# Mutations in a nanobody against a putative *Nocardia* enzyme

The target is a putative *Nocardia* enzyme related to lactoylglutathione lyase.

Target sequence: MINVRYIVDDVDVAVRFYTERLGFAVVMHAPADFAMLDREGLRLLLNRPGAGGAGRSDDRGRPPEPGGWNRFQLAVPDVDEALAELDRAGVPVRTGVVGGGGGRQAVIEDPAGNPIELFEPKTNE

Starting nanobody, numbered sequentially: QLQLVESGGGLVQAGGSMRLSCAASRNIEWSYMGWHRQAPGKQRELVAKILGSSTYYADSVKGRFTISRDNTKNTVYLQMNSLKVEDTAVYYCAASTNSRSYSYWGQGTQVTVSS

All structures and binding effects are computed rather than measured, and may be mistaken.

## Ser54→Thr + Thr97→Ser

The binder's Ser54, in CDR2, hydrogen-bonds to target Asp10, while its Thr97, in CDR3, grazes target Pro92 and Glu109. With both mutations, predicted affinity rises, and they are kept. Thr54 retains the bond and adds packing on Asp10. Ser97 rests on Pro92 and hydrogen-bonds to Glu109 and the backbone of target Gly113. Either closer fit could explain the gain.

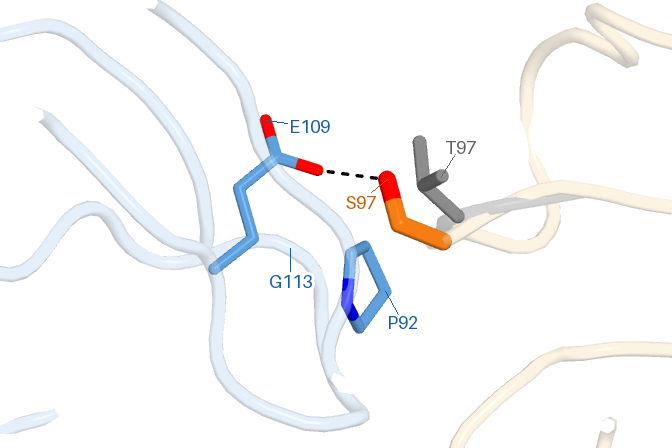
Thr97→Ser, with the old side chain gray, the new one orange, and target Pro92, Glu109 and Gly113 blue. Here and below, any dashes link polar atoms that lie close in one sampled model; the text goes by what most predictions agree on, which may be fewer bonds.

## Tyr32→Trp

Tyr32, in CDR1, packs against and hydrogen-bonds to target Asp9. For this variant, computed binding strength grows, and the mutation is carried forward. Trp32 makes the same contacts, so its larger ring may simply cover the site better.

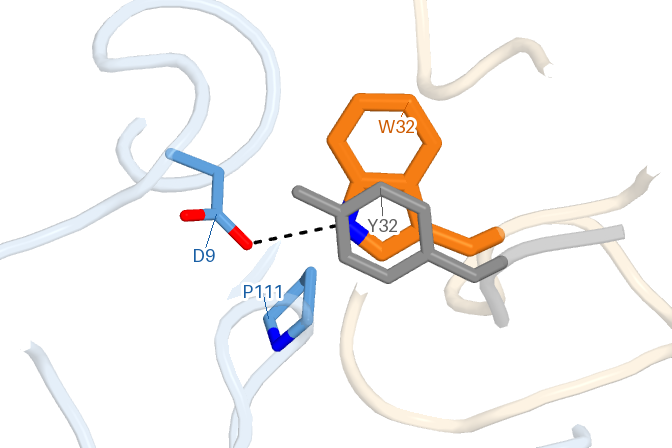
Tyr32→Trp beside target Asp9 and Pro111.

## Ser53→Leu

Ser53, in CDR2, brushes target Asp10. The variant shows poorer predicted binding than the best design so far. Leu53 finds no stable partner, and binder Trp30 loses its bond to the backbone of target Ala89. Leucine probably gains nothing at this acidic edge.

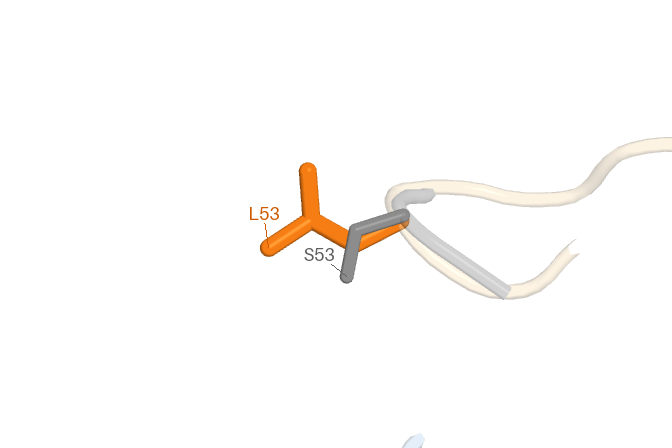
Ser53→Leu, with the old binder overlaid on the new pose and no target residue close enough to draw.

## Trp30→Glu

Trp30, in CDR1, lies against target Val13, Arg16, Phe17, Arg21, Gly90, Val91 and Pro111, and bonds to the Ala89 backbone. Modelled affinity declines sharply. No reliable pose emerges, but a carboxylate is presumably a poor substitute for a large ring in this mostly hydrophobic pocket.

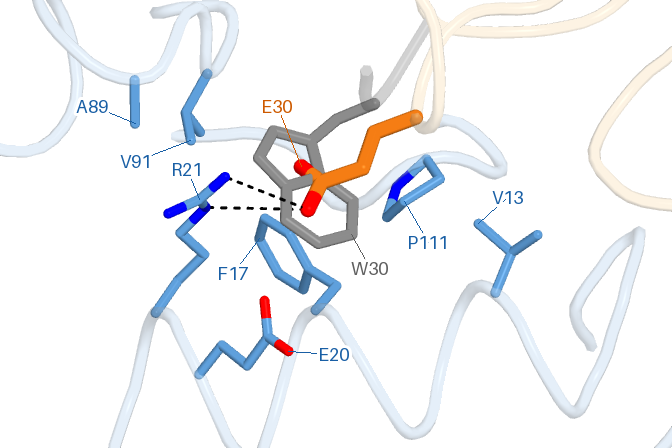
Trp30→Glu among target Val13, Phe17, Val91 and Pro111.

## Thr54→Arg

The binder's Thr54 hydrogen-bonds to target Asp10. With arginine here, predicted affinity falls. Arg54 forms salt bridges with target Asp10 and Asp12, but CDR1 contacts rearrange, and binder Glu29 loses its bridge to target Arg16. The new pairs seem to cost more elsewhere than they return.

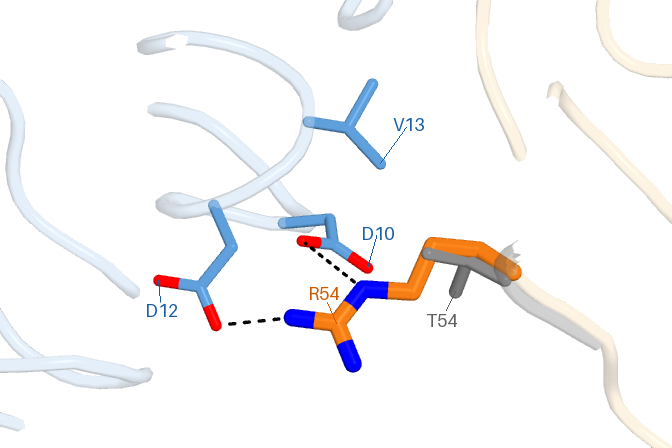
Thr54→Arg near target Asp10, Asp12 and Val13, with the old binder overlaid on the new pose.

## Arg26→Lys + Leu51→Tyr

Arg26, in CDR1, holds target Asp87 by a salt bridge and a bond to its backbone. Leu51, in CDR2, rests on target Val13 and Pro111. Computed binding strength shrinks greatly. Lys26 keeps only the bridge, and although Tyr51 retains both partners, the pose shifts and binder Trp30 loses those two. The bulkier ring may displace it.

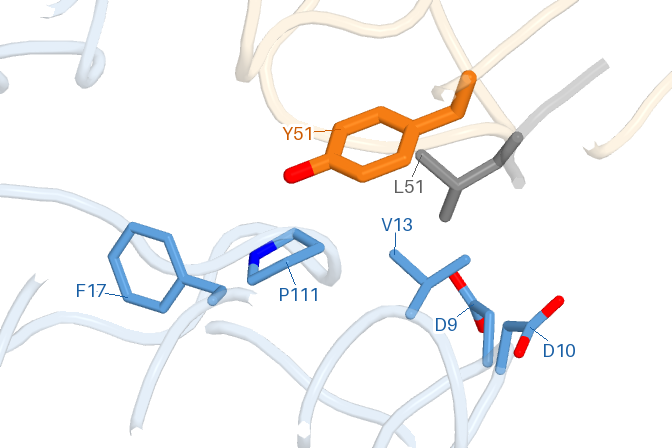
Leu51→Tyr beside target Val13, Phe17 and Pro111.

## Thr54→Ile + Ser96→Gly + Asn98→Ser

Binder Thr54 bonds to target Asp10. In CDR3, Ser96 has no lasting contact and Asn98 skims target Pro111, Ala112 and Gly113. The variant shows much poorer predicted binding. The new residues make little or no contact, and several CDR1 contacts disappear. Losing the hydroxyl that serves Asp10 is one plausible cause.

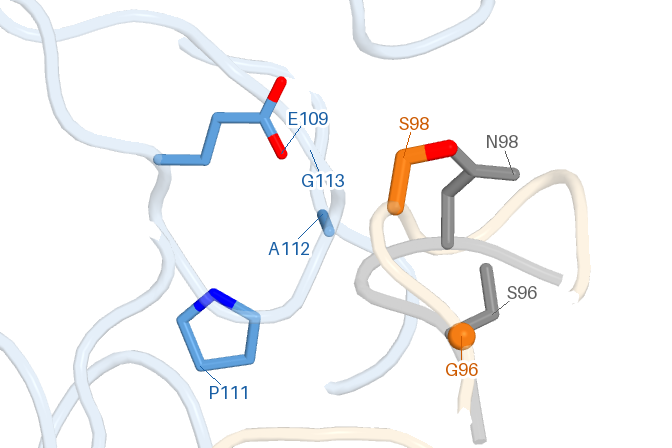
Asn98→Ser and Ser96→Gly near target Glu109, Pro111, Ala112 and Gly113.

## Glu29→Trp

Glu29, in CDR1, pairs with target Arg16 while lying near the like charge of target Glu20. Expected affinity declines steeply. The variant cannot be placed with confidence, though the result suggests that the salt bridge outweighs the nearby repulsion.

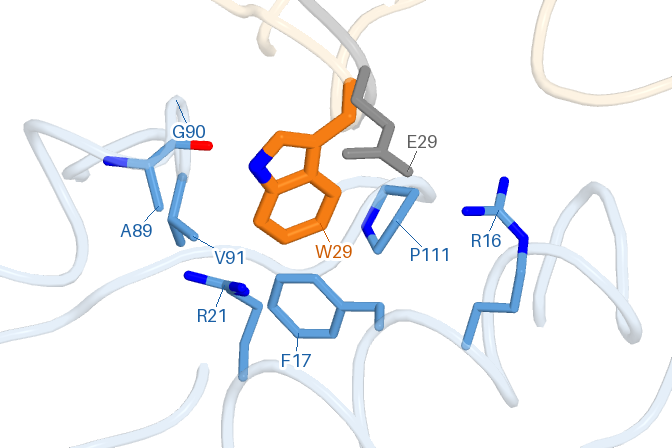
Glu29→Trp overlaid on the earlier pose, near target Arg16, Phe17 and Arg21.

## Arg26→His + Gly52→Ala + Ser97→Pro

Binder Arg26 holds target Asp87, Gly52 in CDR2 grazes target Asp10 and Val13, and binder Ser97 bonds to target Glu109 and Gly113. With these mutations, predicted affinity falls sharply. Ala52 meets Val13, but His26 releases Asp87 and Pro97 only rests on target Pro92. Proline lacks both a hydroxyl and a backbone NH, which likely contributes.

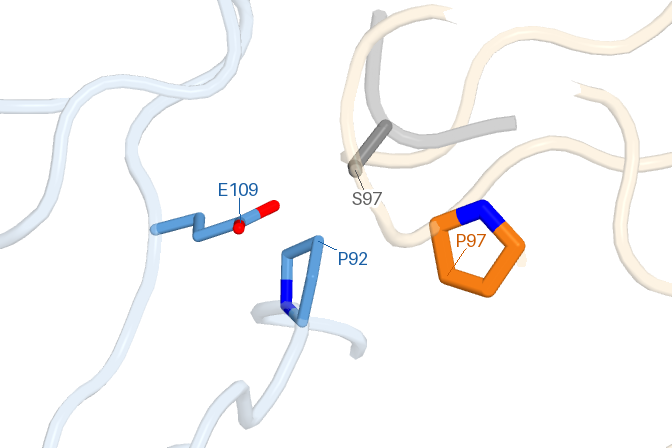
Ser97→Pro beside target Pro92 and Glu109.

## Arg26→Leu + Asn27→Arg + Ser53→Asp

In the binder, Arg26 pairs with target Asp87, Asn27 lies on target Ala89 and Gly90 with a bond to the former's backbone, and Ser53 brushes target Asp10. Modelled binding strength shrinks markedly. Leu26 loses contact, Arg27 approaches target Arg21, and Asp53 stays peripheral. A lost salt bridge and new repulsion probably combine.

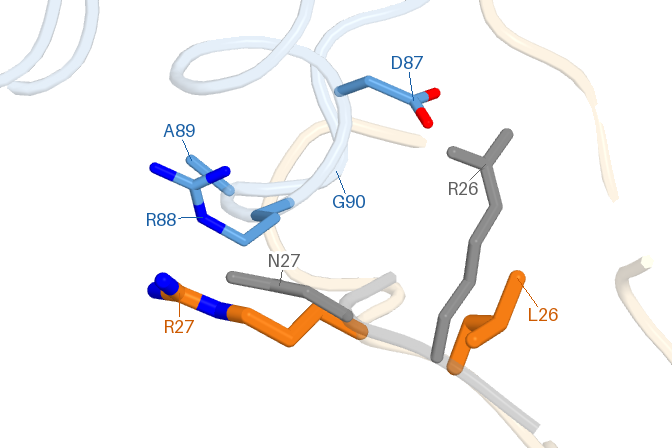
Asn27→Arg and Arg26→Leu along target Asp87, Arg88, Ala89 and Gly90.

## Ser31→Trp + Leu51→Ile + Ser96→Gly

Ser31, in CDR1, hardly reaches target Pro92, binder Leu51 rests on target Val13 and Pro111, and binder Ser96 has no stable partner. The variant shows better predicted binding and becomes the best design so far. Trp31 lies on Pro92 and bonds to the backbone of target Gly90, Ile51 keeps only Pro111, and Gly96 stays free. The backbone of binder Ser53 also gains a bond to target Asp10. Trp31 is a likely contributor, though no variant isolates it.

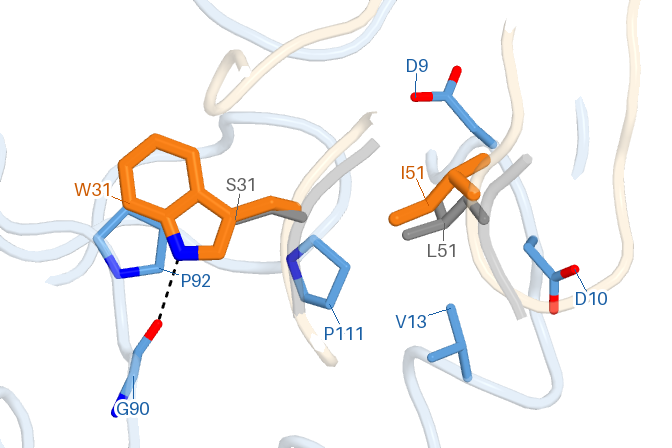
Leu51→Ile and Ser31→Trp with target Val13, Gly90, Pro92 and Pro111.

## Trp30→Met + Gly52→Asn + Arg100→Glu

The binder's Trp30 fills the hydrophobic pocket, its Gly52 skims target Asp10 and Val13, and Arg100, in CDR3, pairs with target Glu65. Computed affinity declines greatly, and no dependable pose remains. Loss of the ring is a probable cause, perhaps compounded by placing an acid near Glu65.

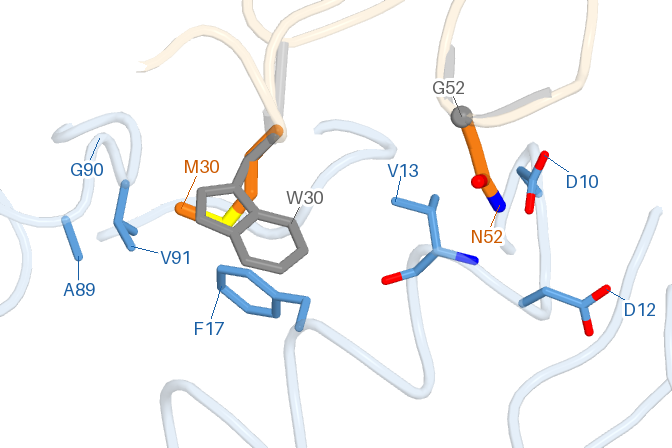
Trp30→Met and Gly52→Asn overlaid on the earlier pose, near target Asp10, Val13, Phe17 and Val91.

## Arg100→Asn

Binder Arg100 forms a salt bridge with target Glu65. With asparagine here, predicted affinity holds about steady, and the mutation is not adopted. Asn100 makes no lasting contact, suggesting that the bridge adds little.

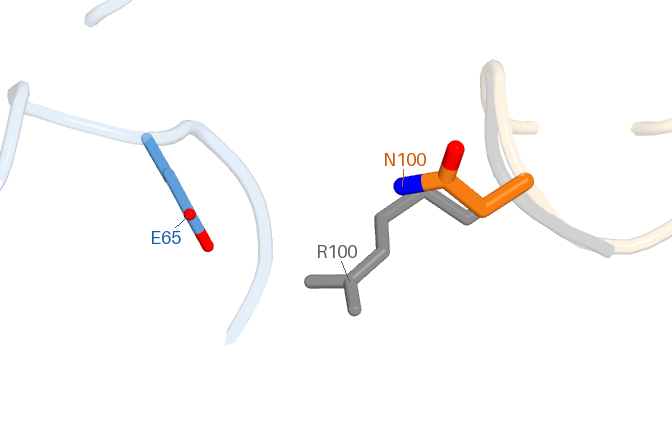
Arg100→Asn near target Glu65.

## Asn27→Thr + Glu29→Ser + Ile51→Leu

In the binder, Asn27 bonds to target Ala89, Glu29 pairs with target Arg16, and Ile51 touches target Pro111. Expected binding strength shrinks considerably. Leu51 keeps its contact, but Thr27 and Ser29 only graze the target, which points to the lost polar interactions in CDR1.

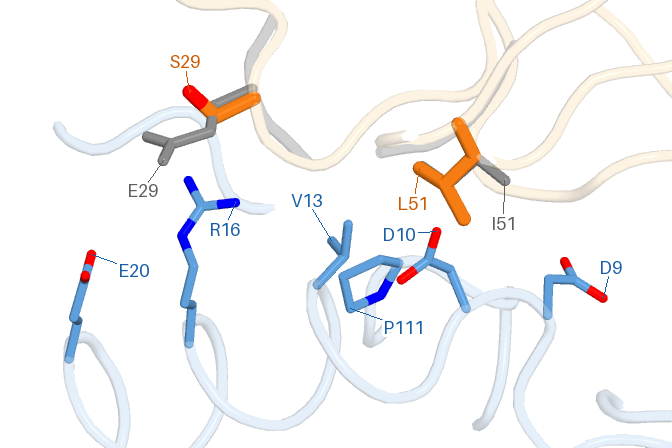
Ile51→Leu and Glu29→Ser with target Val13, Arg16, Glu20 and Pro111.

## Arg100→Lys

This mutation replaces the binder arginine that pairs with target Glu65. The variant shows essentially unchanged predicted binding, and arginine stays. Lys100 preserves the salt bridge at what appears to be a tolerant position.

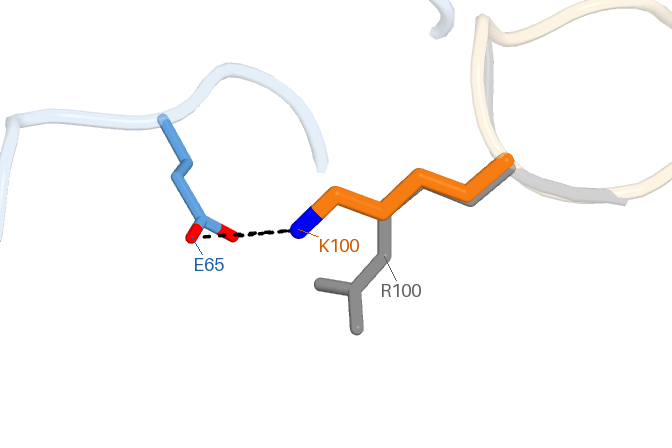
Arg100→Lys near target Glu65.

## Thr54→Ser + Ser97→Phe

Binder Thr54 packs against target Asp10 and bonds to it through side chain and backbone, while binder Ser97 bonds to target Glu109 and Gly113. Modelled affinity declines sharply. Ser54 keeps only the side-chain bond, and Phe97 trades its bonds for packing on target Pro92, Val93 and Glu109. Binder Trp30 also loses target Val13, so the added bulk may unsettle the interface.

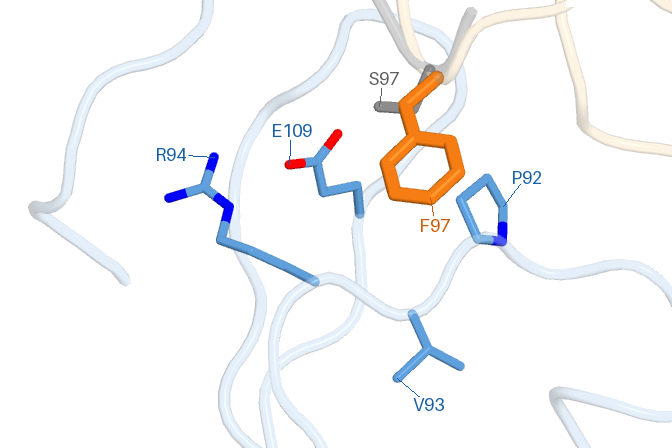
Ser97→Phe beside target Pro92, Val93, Arg94 and Glu109.

## Trp31→Tyr + Ile51→Leu

Binder Trp31 covers target Pro92 and bonds to target Gly90, while binder Ile51 rests on target Pro111. With this pair, predicted affinity falls steeply. Tyr31 keeps the packing but not the bond, Leu51 adds target Val13, and binder Trp30 and Thr54 lose contacts. Tyrosine probably cannot place a donor where the indole NH sits.

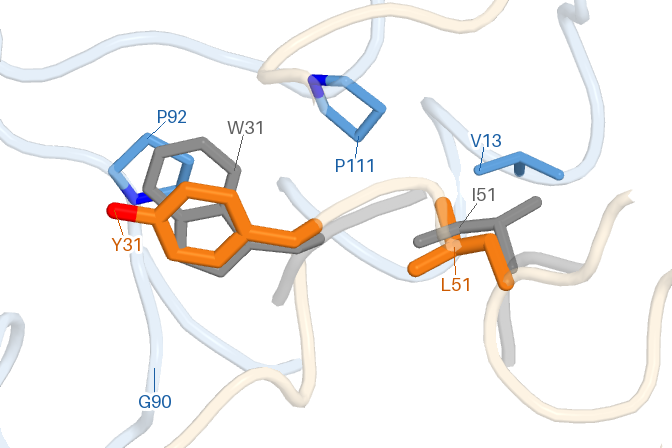
Ile51→Leu and Trp31→Tyr near target Val13, Gly90, Pro92 and Pro111, with the old binder overlaid on the new pose.

## Trp31→Tyr + Ile51→Leu + Ser97→Thr

The same pair is joined by a mutation of binder Ser97, which contacts target Pro92, Glu109 and Gly113. Computed binding strength shrinks against the best design so far, though less than with the pair alone. The bond to target Gly90 is again missing. Thr97 reproduces all of serine's contacts, so either small hydroxyl residue seems to suit this site.

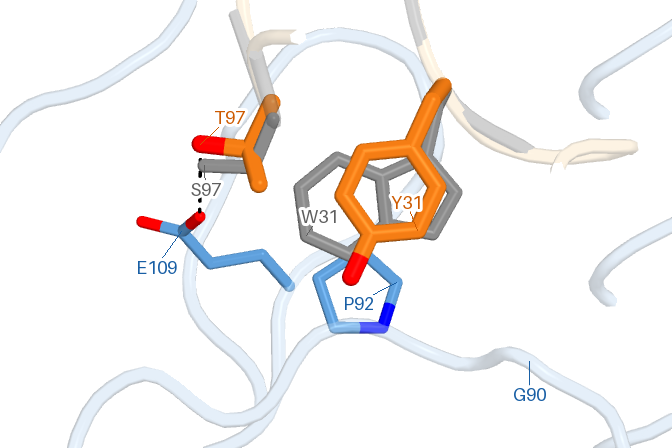
Ser97→Thr and Trp31→Tyr beside target Gly90, Pro92 and Glu109.

## Asn27→Met + Glu29→Trp + Ser97→Met

The binder's Asn27, Glu29 and Ser97 make polar contacts with target Ala89, Arg16 and Glu109, respectively. The variant shows far poorer predicted binding. Met27 has no steady partner, Trp29 lies on target Val13, Arg16 and Phe17, and Met97 keeps only target Pro92. Binder Arg26 also releases target Asp87. Hydrophobic packing apparently fails to replace these polar interactions.

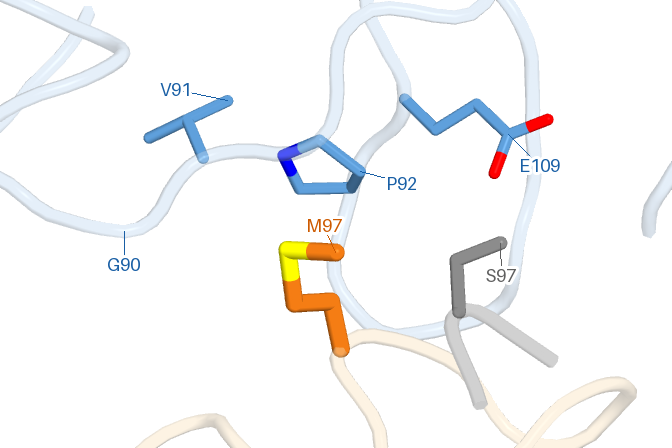
Ser97→Met near target Gly90, Val91, Pro92 and Glu109.

## What the target wants from a binder

The best design overall carries Ser31→Trp + Tyr32→Trp + Leu51→Ile + Ser54→Thr + Ser96→Gly + Thr97→Ser. It is predicted to bind far better than the starting nanobody, with a confidently modelled interface.

Final sequence: QLQLVESGGGLVQAGGSMRLSCAASRNIEWWWMGWHRQAPGKQRELVAKIIGSTTYYADSVKGRFTISRDNTKNTVYLQMNSLKVEDTAVYYCAAGSNSRSYSYWGQGTQVTVSS

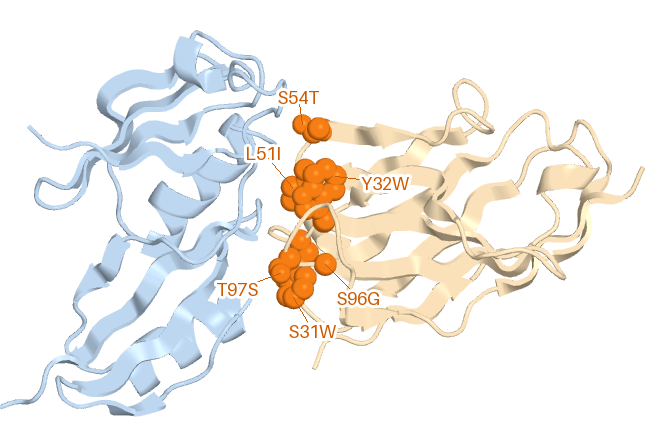
The final complex, with the target pale blue, the binder pale orange, and side chains that differ from the start as orange spheres.

The predictions favor an interface carried by three CDR1 tryptophans. Trp30 fills the pocket around target Val13, Phe17, Val91 and Pro111, Trp31 covers target Pro92 and bonds to Gly90, and Trp32 meets target Asp9. Around them, the binder benefits from matched polar groups: Arg26 for target Asp87, Asn27 for the target's Ala89 backbone, and Glu29 for target Arg16. Of these, only positions 29, 30 and 32 are tested singly.

Elsewhere on the binder, the predictions favor an aliphatic residue such as isoleucine at 51, threonine at 54 beside target Asp10, and serine or threonine at 97 beside target Glu109. Position 100 tolerates lysine or asparagine. They disfavor replacing Trp30, putting leucine at 53 or arginine at 54, and exchanging the polar contacts around the core for hydrophobic bulk.